Recognition of MazG by a helical minibinder

A methionine lies amid a strip of nonpolar side chains on the MazG nucleotide pyrophosphohydrolase from Eubacteriales, with aspartates and glutamates around it. This mostly helical surface is the target of a 73-residue minibinder. All structures and mutational effects described here come from computation, and none has been measured in an experiment.

Target sequence: MKKLNGKHVFQMAKIIKEANLKDELGDIIRKYQKSDKEGQEIDIEGAGVDAIMTVVACCGDDRVEQRIYDLLDDVFGKKFAEMELDEIAESFKELAQKNNLLSFFKSAGLLKQ

Starting binder: SSPAEIIALNREILRRLRSGSPESIEELLQQNRRLARQFRRMRPSRSERREAIELNSQILREAIDQLLAAKAQ

Predicted starting complex, target first:
């Protein structure tokens, strides 16, 4: 599994734009920012998984779907479509543990604003 | 079928996931993906699309959480 980098931020920015996900991801980011301001302990890992699930769930066209798979294939180092479900679940957990996913999605959303 | 009918079917998928239905997680996810493709072809309204994305995200998150919980044991 690769660590997320600037290339992946650009790839995600294209996905967010083409799938029109700015509002949906913004809602997730604002929800967790509000909890932080209120002094509540934030589940950063869970928030990252929520953001990933929003992207995967976006109901985008075939090109958007292909961009999502291309990003995941590159990050996981194997074909996402061939992964078993329990392997996929562990990989998303590992990705959220190894990266600050909220910061990654904030960067990707801000690049095209 | 209509966008509202697809959303209702996906709400049932989420209920089945949460209730421990005899259907496998894989079967329910396959149903969800098929319904998502049908939904997109119907050209749903902006509000219907937002509702569907939130619902599909909950389905995927629930499935992930259940798979991780089963593996931890």
């Amino acid at each position: 599994m690769k660590k997320l980098n600037g290339k992946h931020v650009f790839q995600m920015a294209k996905i967010i734009k083409e799938a029109n996900l700015k509002d949906e991801l913004g809602d997730i980011i604002r929800k967790y920012q509000k909890s932080d301001k209120e002094g509540q302990e934030i589940d950063i890992e869970g928030a990252g998984v929520d953001a990933i699930m929003t992207v995967v769930a976006c109901c985008g066209d075939d090109r958007v779907e292909q961009r999502i798979y291309d990003l995941l294939d590159d990050v996981f180092g194997k074909k996402f479509a061939e992964m078993e479900l329990d392997e996929i679940a562990e990989s998303f957990k590992e990705l959220a543990q190894k990266n600050n996913l909220l910061s990654f999605f904030k960067s990707a959303g801000l690049l095209k604003q | 079928s209509s966008p509202a009918e697809i959303i209702a079917l996906n709400r049932e998928i989420l209920r089945r996931l949460r209730s421990g239905s005899p259907e496998s997680i894989e079967e329910l996810l396959q149903q969800n993906r098929r319904l998502a493709r049908q939904f997109r072809r119907m050209r749903p309204s902006r509000s219907e699309r937002r509702e569907a994305i939130e619902l599909n995200s909950q389905i995927l998150r629930e499935a992930i959480d259940q798979l991780l919980a089963a593996k931890a044991q």

In the starting model, the binder's third helix runs across that methionine, target M53, while its second helix reaches target G60, D62, E65 and L85. Each round mutates the running best, which is initially this design.

Round 1 makes K71E, at a binder lysine that forms a salt bridge with target D86 and lies against target E90. Predicted affinity is far lower, and the mutation is discarded. The variant cannot be placed reliably on the target, probably because a carboxylate now faces acidic residues.

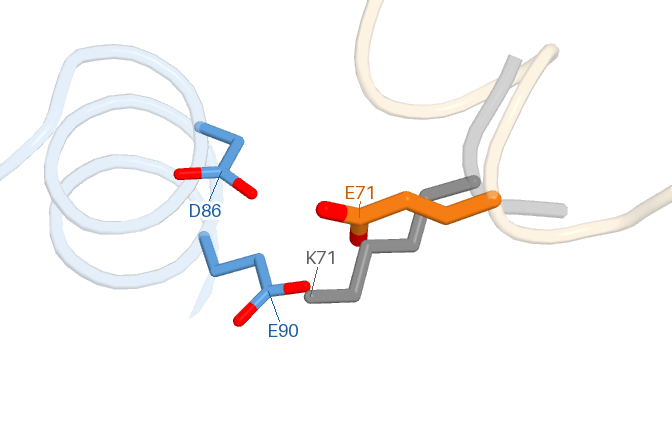
K71E beside target D86 and E90, with the old side chain gray, the new one orange and target residues blue. Only one of the repeated predictions is pictured each time, with dashes for its possible hydrogen bonds; the text goes by what most predictions agree on, which may be fewer bonds.

Round 2 introduces S57A where the binder's serine rests on target M53. The design ranks better and becomes the running best. Alanine keeps the contact, although binder R46 loses its salt bridge to target D23. A methyl group likely suits the methionine better than a hydroxyl, which is costly to remove from water.

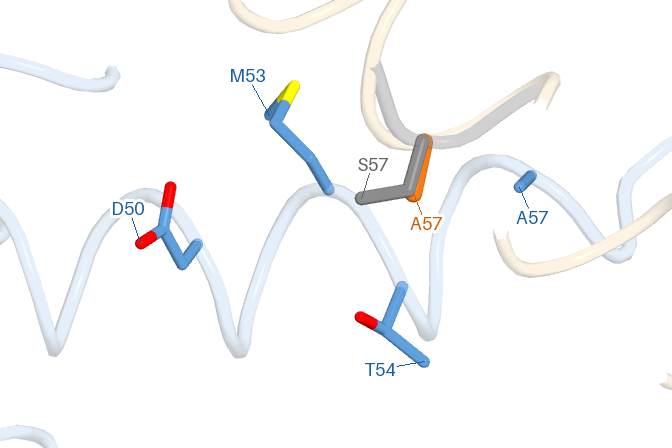
S57A with target D50, M53, T54 and A57.

Round 3 changes the same position, still against target M53, with A57Y. The modelled interface deteriorates sharply, so alanine stays. No dependable binding mode emerges, suggesting that there is too little room for a ring.

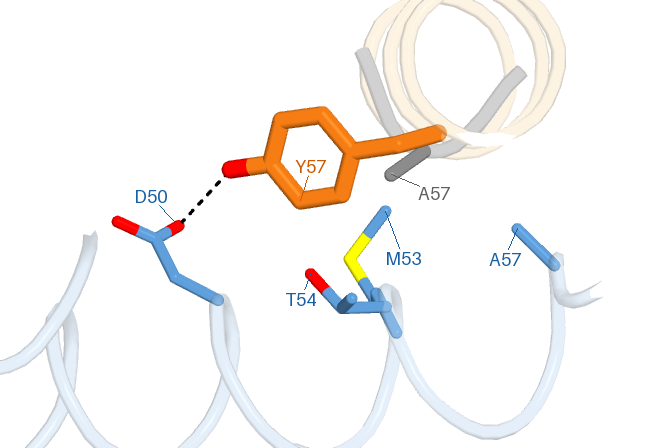
A57Y with target D50, M53, T54 and A57.

Round 4 combines R50F and I53T. The arginine pairs with target D23 and E24, and the isoleucine touches target L21 and C58. The variant ranks far worse and is dropped. Its placement is uncertain, and lost charge pairing, reduced nonpolar contact or both could be responsible.

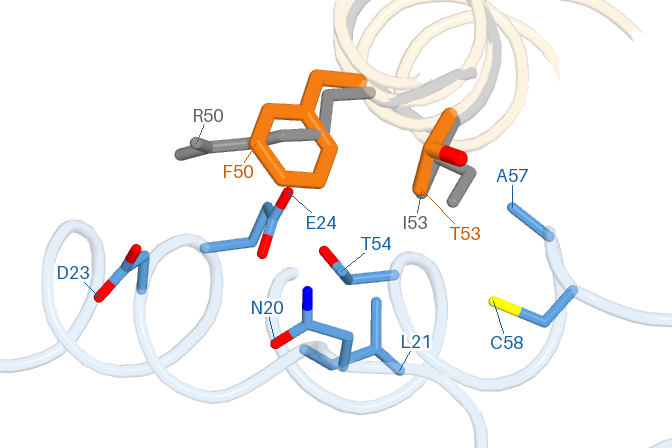
R50F and I53T, laid onto the earlier design's pose, near target L21, D23, E24 and C58.

Round 5 pairs R33V, at an arginine with no stable partner, with L68G, at a leucine lying across target A89, E90 and K93. Together they are predicted to weaken binding greatly, and neither is kept. No convincing complex forms in the model. Glycine removes the packing side chain and may loosen the helix, though the valine could also contribute.

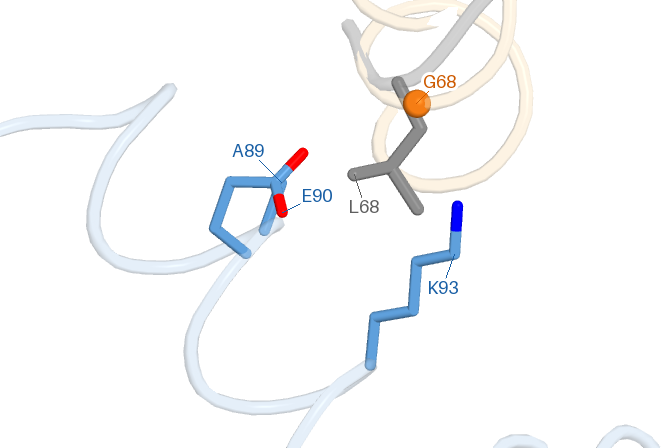
L68G with target A89, E90 and K93.

Round 6 makes R46M, where the arginine only grazes target N20. The mutation is predicted to be neutral and is not retained. Methionine grazes the same residue, so this peripheral position seems to contribute little.

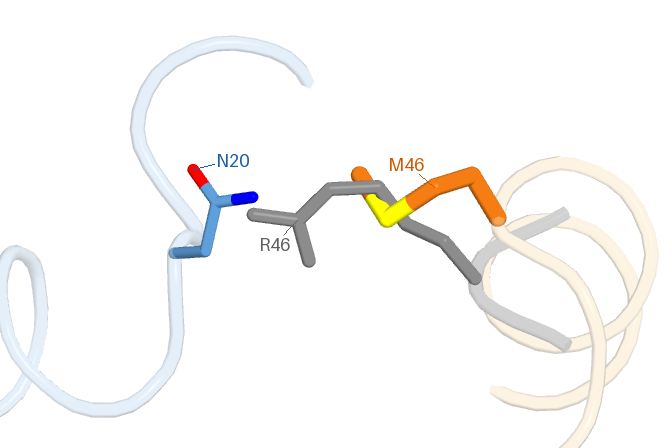
R46M beside target N20.

Round 7 applies L60Q to a leucine seated on target M53, V56 and A57. Predicted affinity is lower, and leucine remains. Glutamine makes only glancing contact with these residues, presumably because its amide is a poor match for a nonpolar patch.

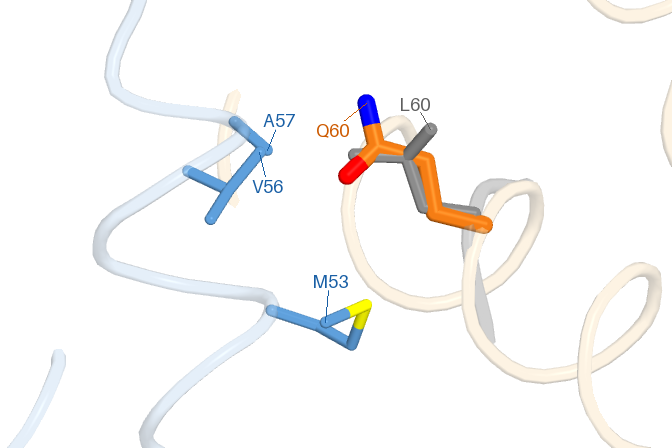
L60Q with target M53, V56 and A57.

Round 8 applies L67Q to a leucine touching target L85 and A89. The design ranks worse and is set aside. Glutamine trades target A89 for D86, while binder L60 loses target A57 and binder R61 loses target G46. The polar replacement may disturb how the whole helix sits.

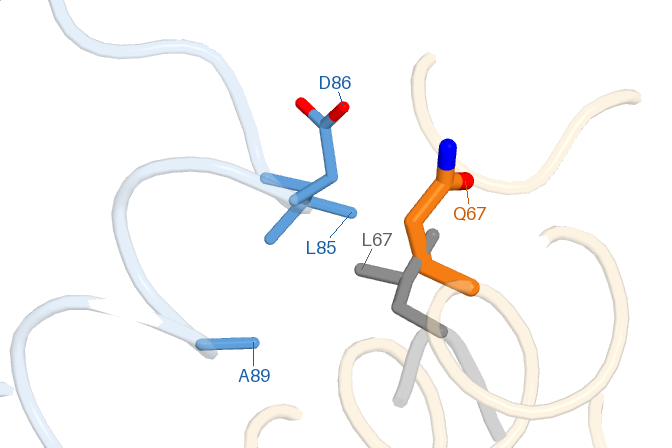
L67Q with target L85, D86 and A89.

Round 9 joins L29W, at a leucine against target L85, with R49K, at an arginine hydrogen-bonded to the backbone of target A19. The modelled interface deteriorates, and both are discarded. Tryptophan still meets target L85, but lysine finds no lasting partner, and binder E26, A57 and R61 lose contacts. Either the bulky ring or the shorter basic side chain could be the cause.

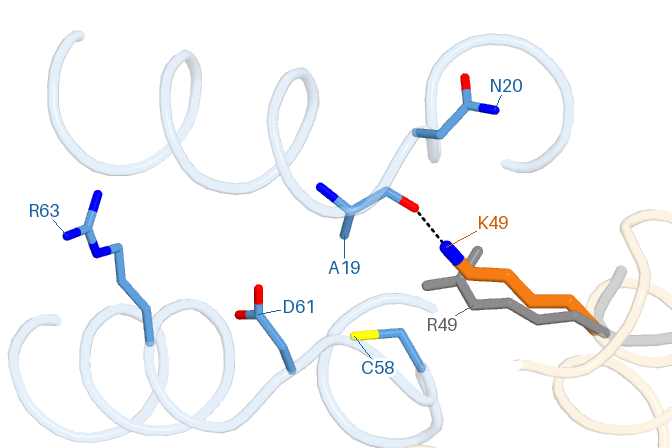
R49K near target A19, D61 and R63.

Round 10 makes L68A, at the leucine that covers target A89, E90 and K93. The mutation is predicted to be strongly deleterious and is dropped. Alanine merely brushes target K93, and neighbouring binder L67 loses target A89. Since alanine favors helices, missing bulk is the likely explanation, and it would also fit the glycine in round 5.

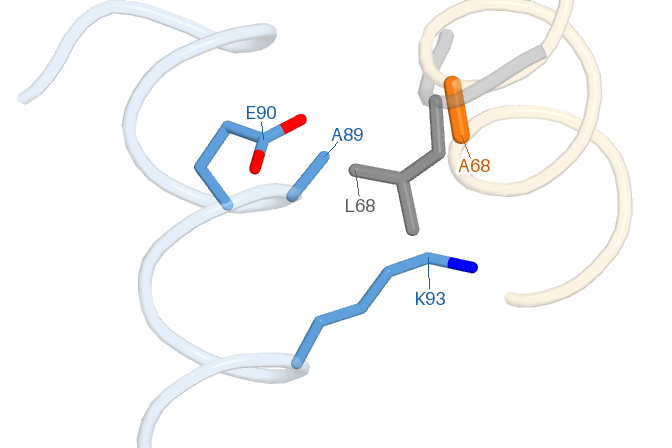
L68A with target A89, E90 and K93.

Round 11 combines A57M, at the alanine on target M53, with L67Y, at the leucine on target L85 and A89. Predicted affinity is much lower, leaving the running best unchanged. The model finds no trustworthy arrangement. Crowding at binder position 57 would agree with round 3, but its effect cannot be separated from that of L67Y.

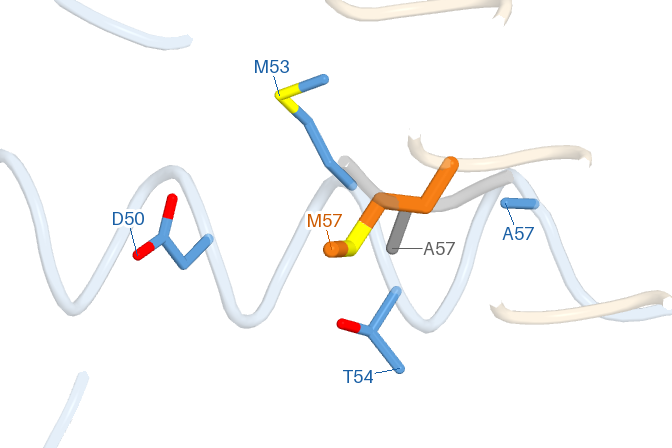
A57M with target D50, M53, T54 and A57.

Round 12 introduces R40H. The arginine lies on target G60, hydrogen-bonds to its backbone and forms a salt bridge with target D62. The design ranks far better and becomes the running best. Histidine gives up those polar bonds and settles against target G60 and D61. Binder R49 gains packing with target A19, while binder E54 comes near the like-charged target D27. A compact ring may fit this loop better than a long flexible chain, though the contacts hardly explain so large a gain.

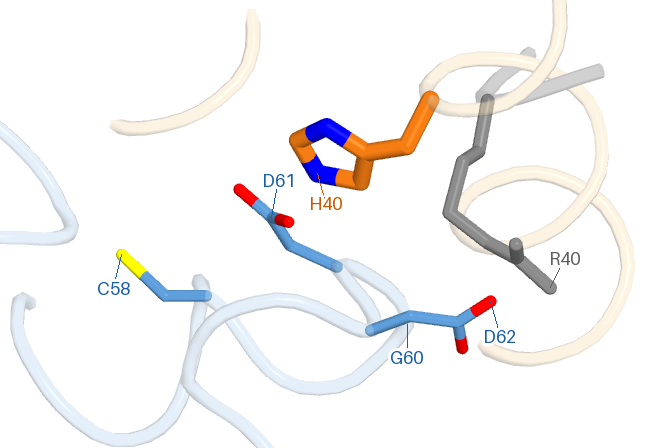
R40H with target C58, G60, D61 and D62.

Round 13 makes R49I. The arginine now engages target A19 and pairs with target D61, but also sits close to target R63. Predicted affinity is essentially unchanged, and arginine stays. Isoleucine makes no persistent contact, so the lost attractions may be offset by relief from charge repulsion.

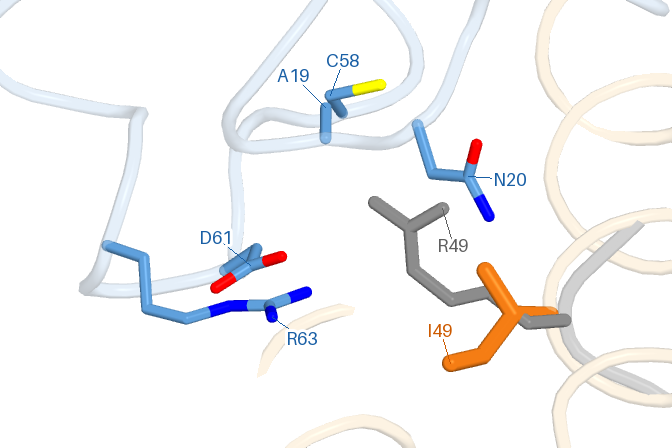
R49I near target A19, D61 and R63.

Round 14 combines R46F and R61I. Binder R46 pairs with target D23 in the running best, while binder R61 bonds to the backbone of target G46, touches target V49 and forms a salt bridge with target D50. The pair is predicted to weaken binding severely and is rejected. The variant has no reliable docked position. Given the neutral R46M, loss of R61 is the likelier cause, although it is not tested alone.

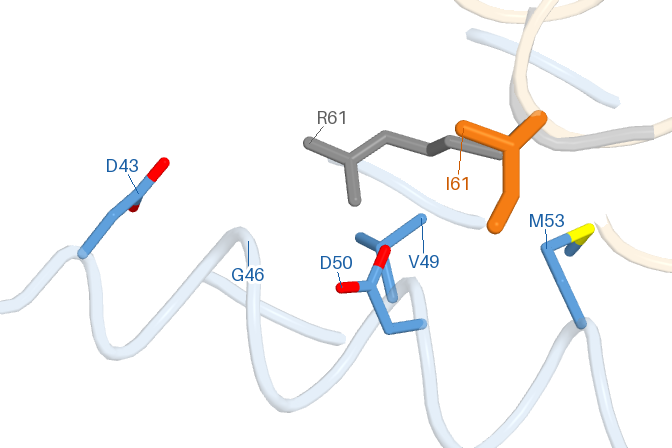
R61I with target G46, V49, D50 and M53.

Round 15 makes R37H, at an arginine that currently leans on target G60. The design ranks about the same and is not carried forward. Histidine preserves that contact, which may be why the exchange is tolerated, and binder I64 gains contact with target M53 and F92 without evident benefit.

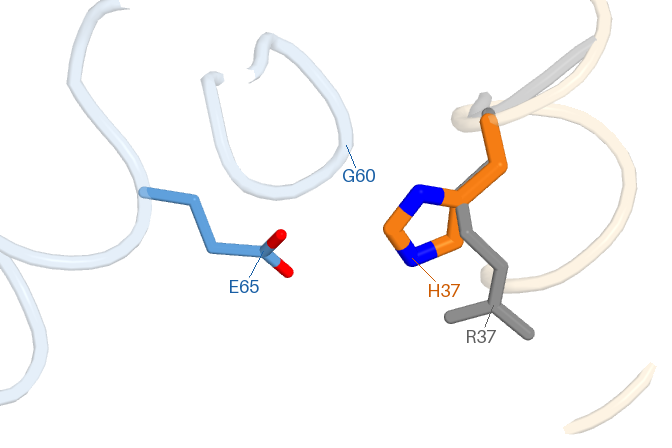
R37H with target G60 and E65.

Round 16 brings together A36S, at an alanine skimming target C59 and G60, and I64Y, at an isoleucine touching target A89. The modelled interface improves, and both mutations enter the running best. Serine remains as marginal as alanine, whereas tyrosine spreads over target V49, M53, A89, F92 and K93. Filling this largely nonpolar space plausibly explains the gain, but neither mutation is isolated.

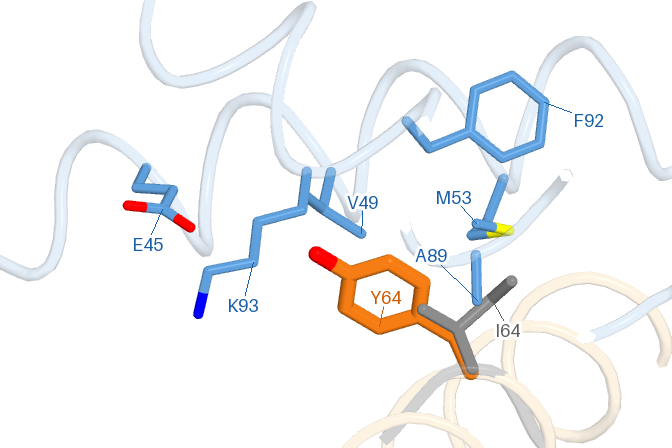
I64Y with target V49, M53, A89, F92 and K93.

Round 17 makes R33E, at an arginine that now forms a salt bridge with target E65 and a hydrogen bond with target Y69. The charge reversal is predicted to be neutral, and arginine is kept. Glutamate holds no consistent contact, while binder A57 gains target T54. The lost bonds may be worth little because water competes for them.

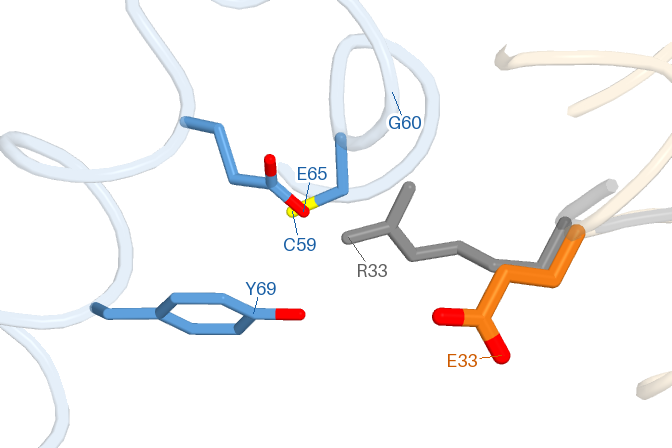
R33E near target E65 and Y69.

The best design overall is that of round 16. It carries A36S, R40H, S57A and I64Y, ranks far better than the start, and has a confidently predicted interface.

Final binder: SSPAEIIALNREILRRLRSGSPESIEELLQQNRRLSRQFHRMRPSRSERREAIELNAQILREAYDQLLAAKAQ

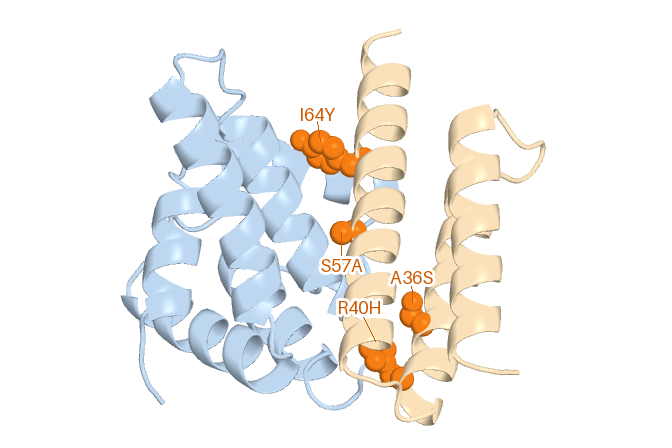
The final complex, with the target pale blue, the binder pale orange and the side chains changed by A36S, R40H, S57A and I64Y as orange spheres.

Against this target, the predictions favor a third helix with a nonpolar face of closely matched sizes. On the binder, that means a small alanine at 57 against target M53, leucines at 60, 67 and 68, and probably an aromatic ring at 64. On the second helix, histidine at 40 is strongly preferred to arginine beside the target loop containing G60 and D61.

The predictions also favor basic residues facing parts of the acidic rim: binder K71 and, on the evidence of paired mutations only, R50 and R61. Salt bridges are not equally valuable, since binder positions 33, 37, 46 and 49 each tolerate a replacement for arginine. The changes to avoid are an acid at 71, a bulky side chain at 57, a polar amide at 60 or 67, and a shortened side chain at 68.